Designing a minibinder against a PII-uridylyltransferase/glutamine-synthetase adenylyltransferase domain-containing protein

The target is a PII-uridylyltransferase/glutamine-synthetase adenylyltransferase domain-containing protein from unclassified Deltaproteobacteria, possibly just one domain of it.

Target sequence: MNLEECSNLPGWELVEKGICDLRDGRLTEHSWLVTCAVTRLRALGLEIPNAEAGSTEAELQLYRLLVSSEVSDPYYRYNSMLRRLVSFEQALEAVVWRERRAAASDRPELASVQSS

Starting binder sequence: SELEKKLEEAEKVKKELEEDSEDYKIYSKVITKLKELIKMIKKGESKKKILSYLKSFKDILTNILINNPFIEGGEVLFMVKPRLIIIIVELENQ

The two are predicted to dock like this:
């Protein structure tokens, strides 16, 4: 994945911080946020170190961390962070789709392979 | 309610899916679980029964999303889980 393509996407600042925190072994709101979506983020081409795919506790750990640190608006921040992550994933997927569509135009026979 | 909004969003995605597709089967399962959860809450089922159901549903969604990273409308399913988490924590704090 091209860093330039990621750096302009909405939500990259949260995802980048989460990846840095994971690389350093820090358990933060950003590290938990990235862990919530690690399977999809990796499938979209991101290298994400030290995150366990299939953890059912990442969303709970994130919410509990937000409650302990920001008592007045933990519900808002929780939803806001997750929606920004979704926005990033959607923007990244659009980049991946654009590249795949361009490749399919150069090789139409490959574009007809689909069902699976 | 917020759960009813999640149900409506999931049904909207399901309408665009082919009935014999795996994605359609997954959405059907999630929709059924959302409908039952809403029914349990409206009926006034016990806190313990609702919590047990919520935790089971949360785990099912987690497995779906892990095994289907490119499922159609996946952001809709992804955002169901946070709502379950909020309800779980609220009920546990009562």
């Amino acid at each position: 994945m091209n860093l330039e393509e990621c750096s302009n996407l909405p939500g990259w600042e949260l995802v980048e911080k989460g990846i840095c925190d994971l690389r350093d072994g820090r358990l933060t709101e950003h590290s938990w946020l990235v862990t919530c979506a690690v399977t999809r983020l990796r499938a979209l081409g991101l290298e994400i170190p030290n995150a366990e795919a299939g953890s059912t506790e990442a969303e709970l750990q994130l919410y509990r961390l937000l409650v302990s640190s920001e008592v007045s608006d933990p519900y808002y921040r929780y939803n806001s962070m997750l929606r920004r992550l979704v926005s990033f994933e959607q923007a990244l997927e659009a980049v991946v789709w654009r590249e795949r569509r361009a490749a399919a135009s150069d090789r139409p026979e490959l574009a007809s392979v689909q069902s699976s | 309610s917020e759960l009813e909004k999640k149900l409506e969003e999931a049904e909207k995605v399901k309408k665009e899916l082919e009935e014999d597709s795996e994605d359609y089967k997954i959405y059907s399962k999630v929709i059924t679980k959302l409908k039952e959860l809403i029914k349990m809450i409206k009926k006034g089922e016990s806190k313990k029964k609702i919590l047990s159901y919520l935790k089971s549903f949360k785990d099912i969604l987690t497995n779906i999303l892990i095994n289907n990273p490119f499922i159609e409308g996946g952001e809709v399913l992804f955002m169901v889980k946070p709502r379950l988490i909020i309800i779980i924590v609220e009920l546990e704090n009562q």

All structures and outcomes here are computer predictions, and none has been tested in the laboratory.

The first variant swaps Glu90 to Gln in the binder's fourth helix, where the glutamate has no steady contact with the target. Predicted affinity is about the same. The glutamine finds no partner either, which probably explains why losing the charge matters little. The starting design stays.

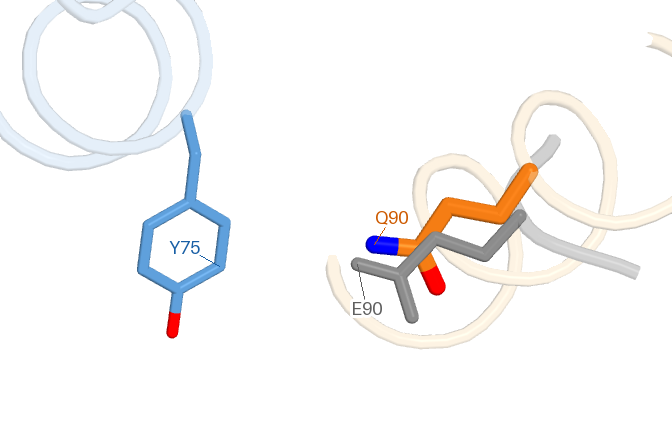
Binder Glu90 to Gln near target Tyr75, with the old side chain gray, the new one orange and the target blue. Only one of the repeated predictions is pictured each time, with dashes for its possible hydrogen bonds; the text counts only contacts that most of the models share.

The next variant combines Ile66 to Phe, Pro82 to Val and Glu90 to Arg. Ile66, in the third helix, lies against target Gly54, while Pro82, in the fourth, meets target Tyr78 and Leu82. It comes out far behind in the prediction, with no reliable placement on the target. A bulkier ring or the loss of proline could spoil the fit, but the swaps cannot be judged separately.

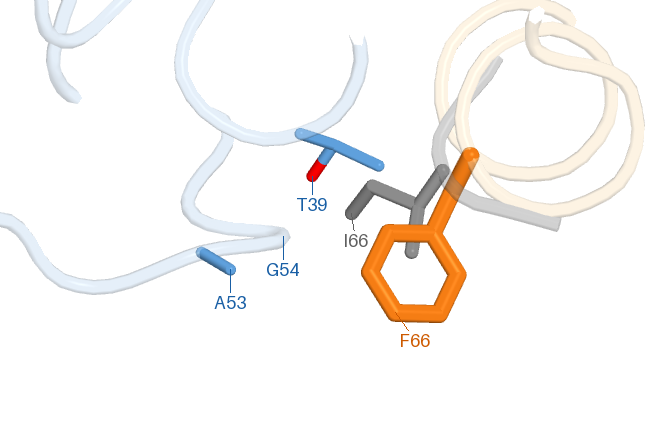
Binder Ile66 to Phe, with target Thr39, Ala53 and Gly54.

Glu75 to Lys reverses a charge in the binder's fourth helix, where the glutamate rests on target Val86. Predicted affinity is lower. The lysine still touches Val86, and binder Lys58 gains a hydrogen bond to the backbone of target Thr56, so the contacts do not explain the drop.

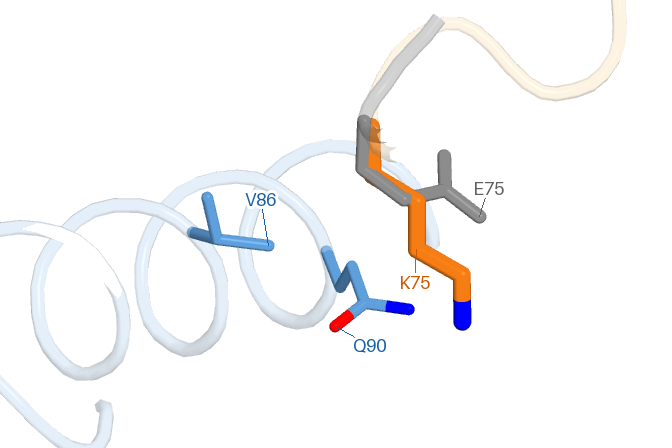
Binder Glu75 to Lys, with target Val86 and Gln90.

In the binder's third helix, Thr62 to Tyr enlarges a residue that touches target Thr56. This variant falls far behind in the prediction. The tyrosine reaches both Gly54 and Thr56, and binder Lys58 and Asp59 also engage Thr56, but binder Pro69 loses its backbone hydrogen bond to target Arg40. The ring may push the binder out of position, costing more than the added contacts return.

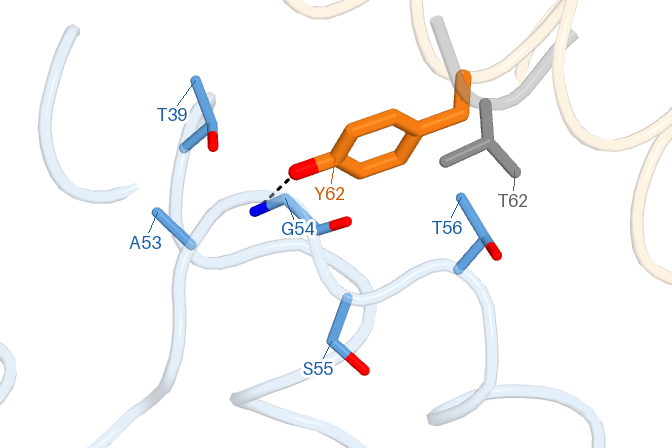
Binder Thr62 to Tyr, with target Thr39, Ala53, Gly54, Ser55 and Thr56.

Phe70 to Lys comes together with Pro82 to Val and Glu90 to Arg. Phe70 sits in the loop between the binder's third and fourth helices and covers target Ala43 and Leu44. Predicted affinity is far lower, and the binder has no dependable docked position. Lysine is a poor chemical match for that hydrophobic patch, but the other two swaps also appeared in the earlier variant that lost its placement, so they may be responsible.

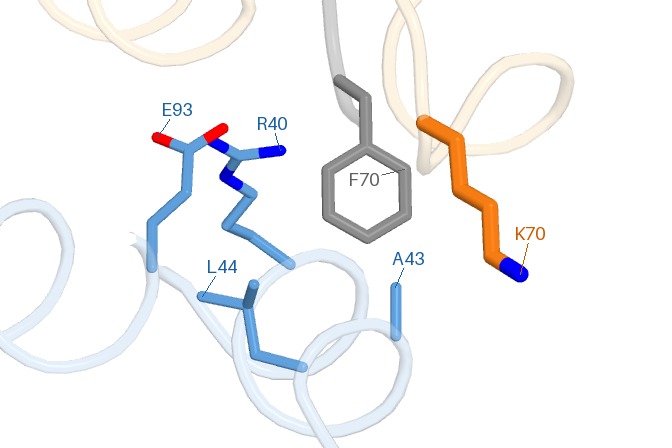
Binder Phe70 to Lys, with target Arg40, Ala43, Leu44 and Glu93.

Another variant joins Phe70 to Asp, Ile85 to Trp and Glu90 to Leu. Ile85, in the binder's fourth helix, lies against target Glu59 and Leu60. The combination comes out behind in the prediction. Asp70 only grazes target Arg40, Trp85 keeps the isoleucine's partners, and Leu90 has no steady contact. Binder Glu92 also loses its salt bridge to target Arg64. Uncovering the hydrophobic patch and crowding position 85 are both plausible causes.

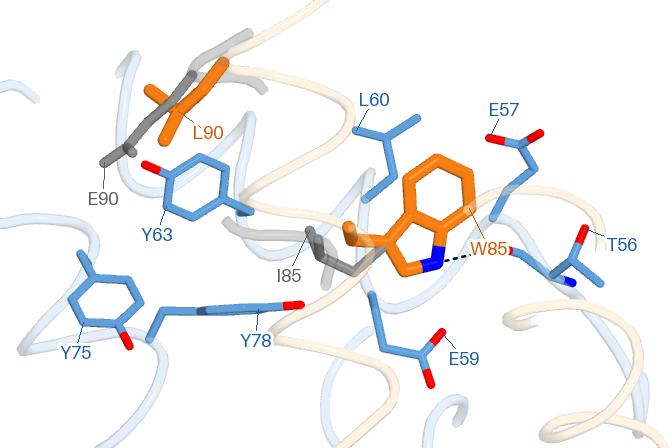
Binder Ile85 to Trp and Glu90 to Leu, with target Thr56, Glu57, Glu59, Leu60, Tyr63, Tyr75 and Tyr78.

Pro82 to Glu, made alone, replaces the binder ring that sits against target Tyr78 and Leu82. Predicted affinity is far lower, and no convincing complex forms. Since the valine variants also lost their placement, the cause may go beyond charge. Proline's compact shape, or the way it bends a helix, may be what this site needs.

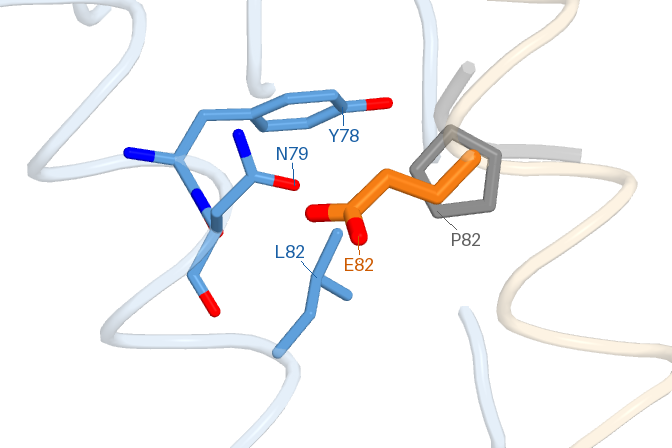
Binder Pro82 to Glu, laid onto the earlier design's pose, with target Tyr78, Asn79 and Leu82.

Pro69 to Ile changes a binder loop residue that touches target Ala43 and makes a backbone hydrogen bond to Arg40. This variant comes out ahead in the prediction and becomes the best design so far. Isoleucine preserves both interactions and also packs against Thr39 and Arg40. Elsewhere, binder Asp59 gains contact and a hydrogen bond with target Thr56, and binder Met79 reaches target Arg83. The longer hydrophobic side chain probably covers more surface without disturbing the loop's anchor.

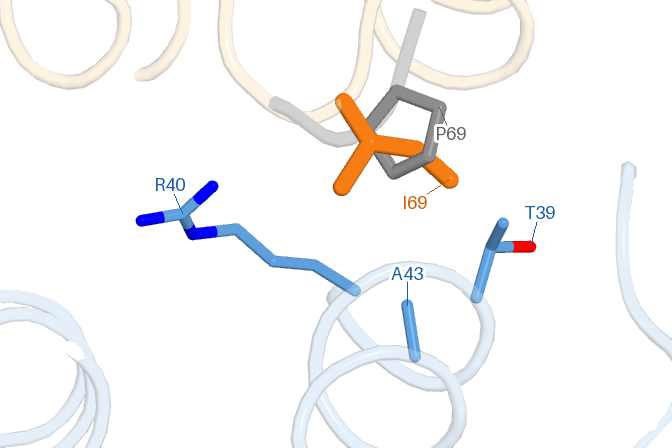
Binder Pro69 to Ile, with target Thr39, Arg40 and Ala43.

With Ile69 in place, Phe70 to Asn alters the neighboring loop residue, which now rests on target Leu44. Predicted affinity is lower. Asparagine merely brushes Arg40, and binder Met79 loses target Val86. This single swap suggests that the hydrophobic ring is useful, consistent with the earlier lysine and aspartate variants.

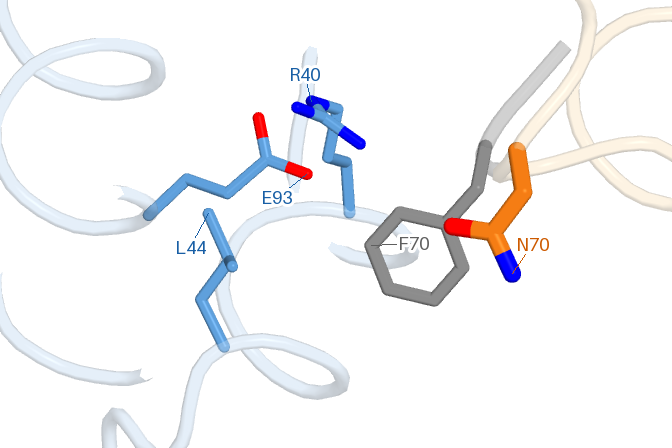
Binder Phe70 to Asn, with target Arg40, Leu44 and Glu93.

Val89 to Thr puts a hydroxyl in place of a methyl where the binder's fourth helix meets target Tyr63. The prediction puts it behind the best design so far. Threonine still touches Tyr63, but binder Asp59 and Met79 lose their contacts with target Thr56 and Arg83, respectively. Because the two side chains are so alike in shape, the likely problem is a polar group against the aromatic ring.

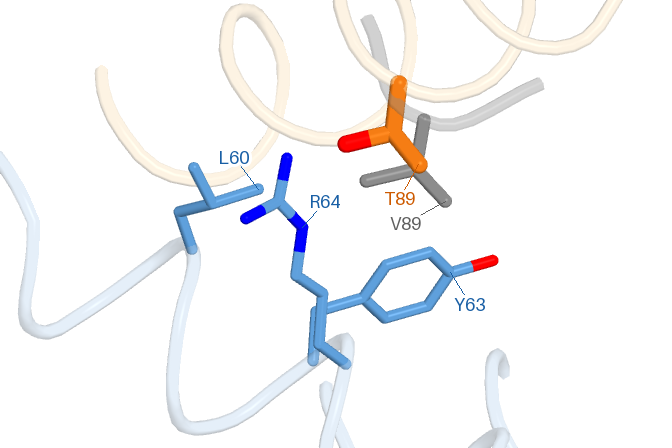
Binder Val89 to Thr, with target Leu60, Tyr63 and Arg64.

Glu75 to Ser shortens the binder side chain lying on target Val86. This variant comes out behind in the prediction. Serine trades that packing for a hydrogen bond to target Gln90. Lysine kept the packing and also fell behind, so the negative charge may matter, although no salt bridge is seen to support that idea.

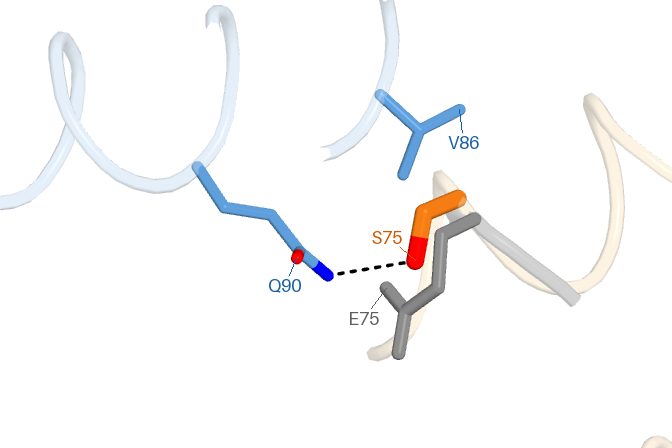
Binder Glu75 to Ser, with target Val86 and Gln90.

Next come Lys6 to Arg, Thr62 to Val and Pro82 to Thr together. Lys6, in the binder's first helix, is near the similarly charged target Arg83. Thr62 touches target Thr56, and Pro82 touches Tyr78 and Leu82. Predicted affinity is far lower, with no trustworthy binding position. No swap is isolated, but the pattern again points toward the loss of Pro82.

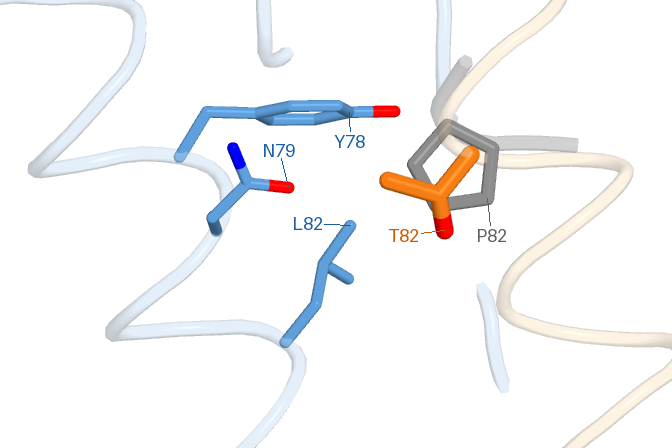
Binder Pro82 to Thr, with target Tyr78, Asn79 and Leu82.

Ile85 to Ala trims a binder residue that now touches target Glu59, Leu60, Tyr63 and Tyr78. It comes out far ahead in the prediction, and the best design so far now carries both Ile69 and Ala85. Alanine keeps only Glu59 and Leu60, yet other binder residues gain partners: Thr62 meets target Gly54, Phe78 meets Ala37, and Pro82 meets Glu59. Binder Lys6 no longer sits close to target Arg83, while binder Asp59 lets go of Thr56. Isoleucine may have been propping the surfaces apart, so that a smaller residue lets the helix settle.

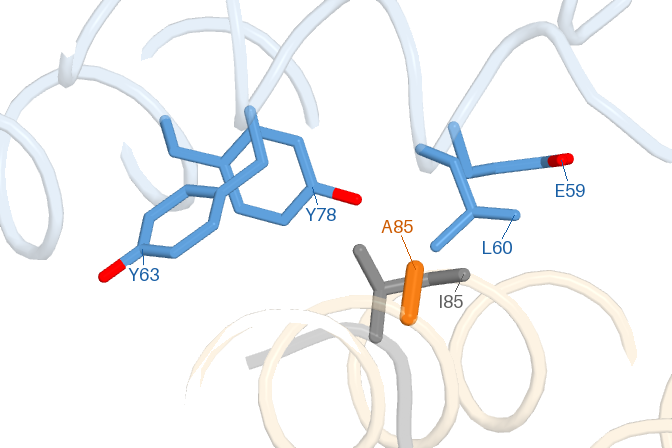
Binder Ile85 to Ala, with target Glu59, Leu60, Tyr63 and Tyr78.

Lys81 to Arg changes a residue in the binder's fourth helix that lies against target Glu59 and forms a salt bridge with it. The variant comes out about level in the prediction and is not kept. Arginine still touches Glu59 but exchanges the salt bridge for a hydrogen bond to the backbone of target Cys36. Binder Pro82 loses Glu59 and a backbone hydrogen bond to Tyr78, and binder Val89 loses target Arg64. The gains and losses appear to cancel.

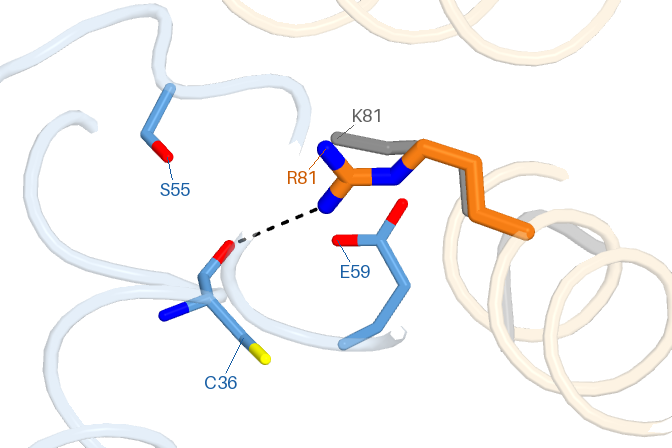
Binder Lys81 to Arg, with target Cys36, Ser55 and Glu59.

Ala85 to Glu replaces the binder methyl that faces target Glu59 and Leu60. Predicted affinity is far lower. Glutamate touches the same residues but brings its negative charge close to that of Glu59. Binder Lys58, Ile66 and Met79 lose target Leu60, Thr39 and Val86, respectively. Repulsion and renewed crowding probably both contribute.

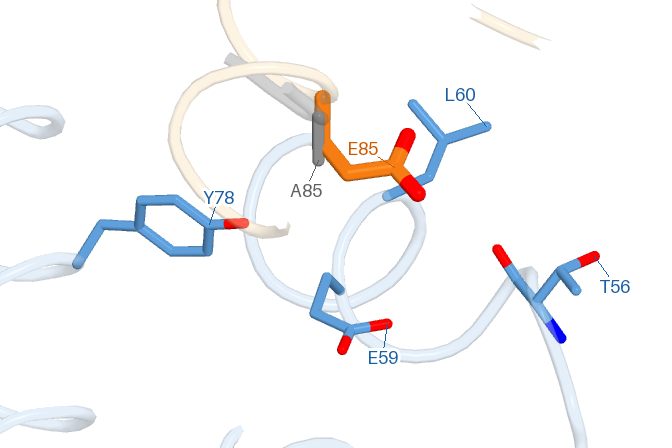
Binder Ala85 to Glu, with target Thr56, Glu59, Leu60 and Tyr78.

Another variant combines Lys55 to Arg and Lys58 to Tyr, in the binder's third helix, with Ile69 to Pro in the loop. Lys55 has no steady partner. Lys58 touches target Leu60 and hydrogen bonds to the backbone of Thr56, while Ile69 lies against Thr39, Arg40 and Ala43. The combination comes out ahead in the prediction and is kept.

Tyr58 spreads across target Glu57, Glu59 and Leu60 and hydrogen bonds to Glu59. Arg55 has no steady contact, and Pro69 retains Ala43 and the backbone bond to Arg40. Binder Glu90 gains a hydrogen bond to target Tyr63, and Ile66 trades Thr39 for Ala53. On the other hand, binder Thr62 loses Thr56, Pro82 loses its backbone bond to Tyr78, and Asp59 approaches the similarly charged target Glu57. The tyrosine is a plausible source of the gain, especially as isoleucine earlier beat proline at position 69, but no variant isolates it.

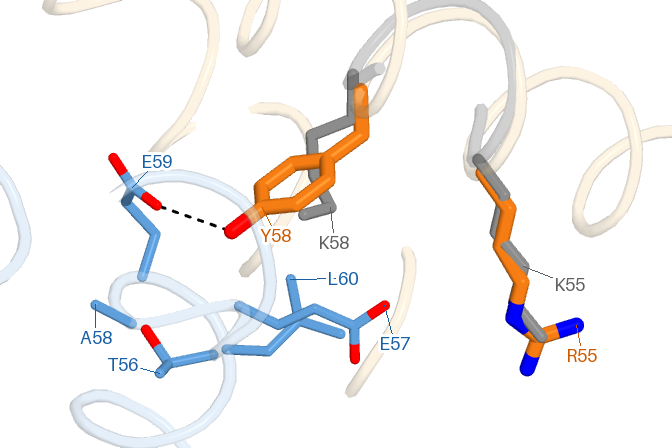
Binder Lys58 to Tyr and Lys55 to Arg, with target Thr56, Glu57, Ala58, Glu59 and Leu60.

That variant is the best design overall. It differs from the start by Lys55 to Arg, Lys58 to Tyr and Ile85 to Ala, has a confidently modelled interface, and comes out far ahead of the start in the prediction.

Final binder sequence: SELEKKLEEAEKVKKELEEDSEDYKIYSKVITKLKELIKMIKKGESKKKILSYLRSFYDILTNILINNPFIEGGEVLFMVKPRLAIIIVELENQ

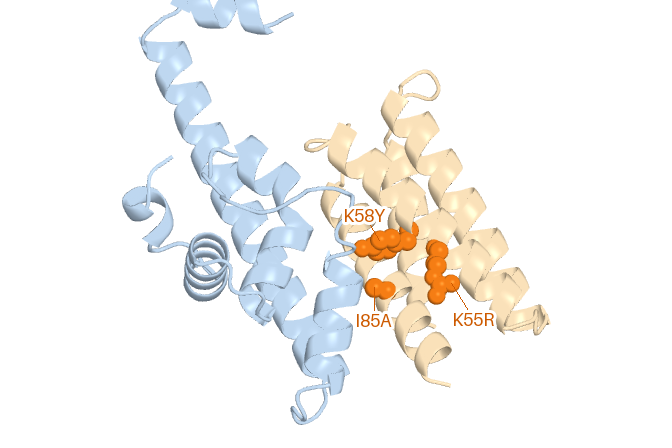
The final complex, with the target pale blue, the binder pale orange and side chains that differ from the start as orange spheres.

For this target, the predictions favor a close-fitting, largely hydrophobic face on the binder's fourth helix. Phe78 and Met79 cover the area around target Leu82 and Val86, and Ile86 sits among target Tyr63, Tyr75 and Tyr78, though none of these binder residues was varied. They favor proline at binder position 82, a small uncharged residue at 85 against target Glu59 and Leu60, and a nonpolar one at 89 against Tyr63.

Around that core, they favor Phe70 on target Ala43 and Leu44, proline or isoleucine at 69 with its backbone bond to Arg40, and glutamate at 75. Lysine or arginine serves at 81 beside target Glu59, and the untested Glu92 pairs with target Arg64. Tyr58 looks promising, with the caveat that it arrived alongside other swaps. The changes they disfavor are replacing Pro82, a bulky ring at 62, polar residues at 70 or 89, and bulk or negative charge at 85.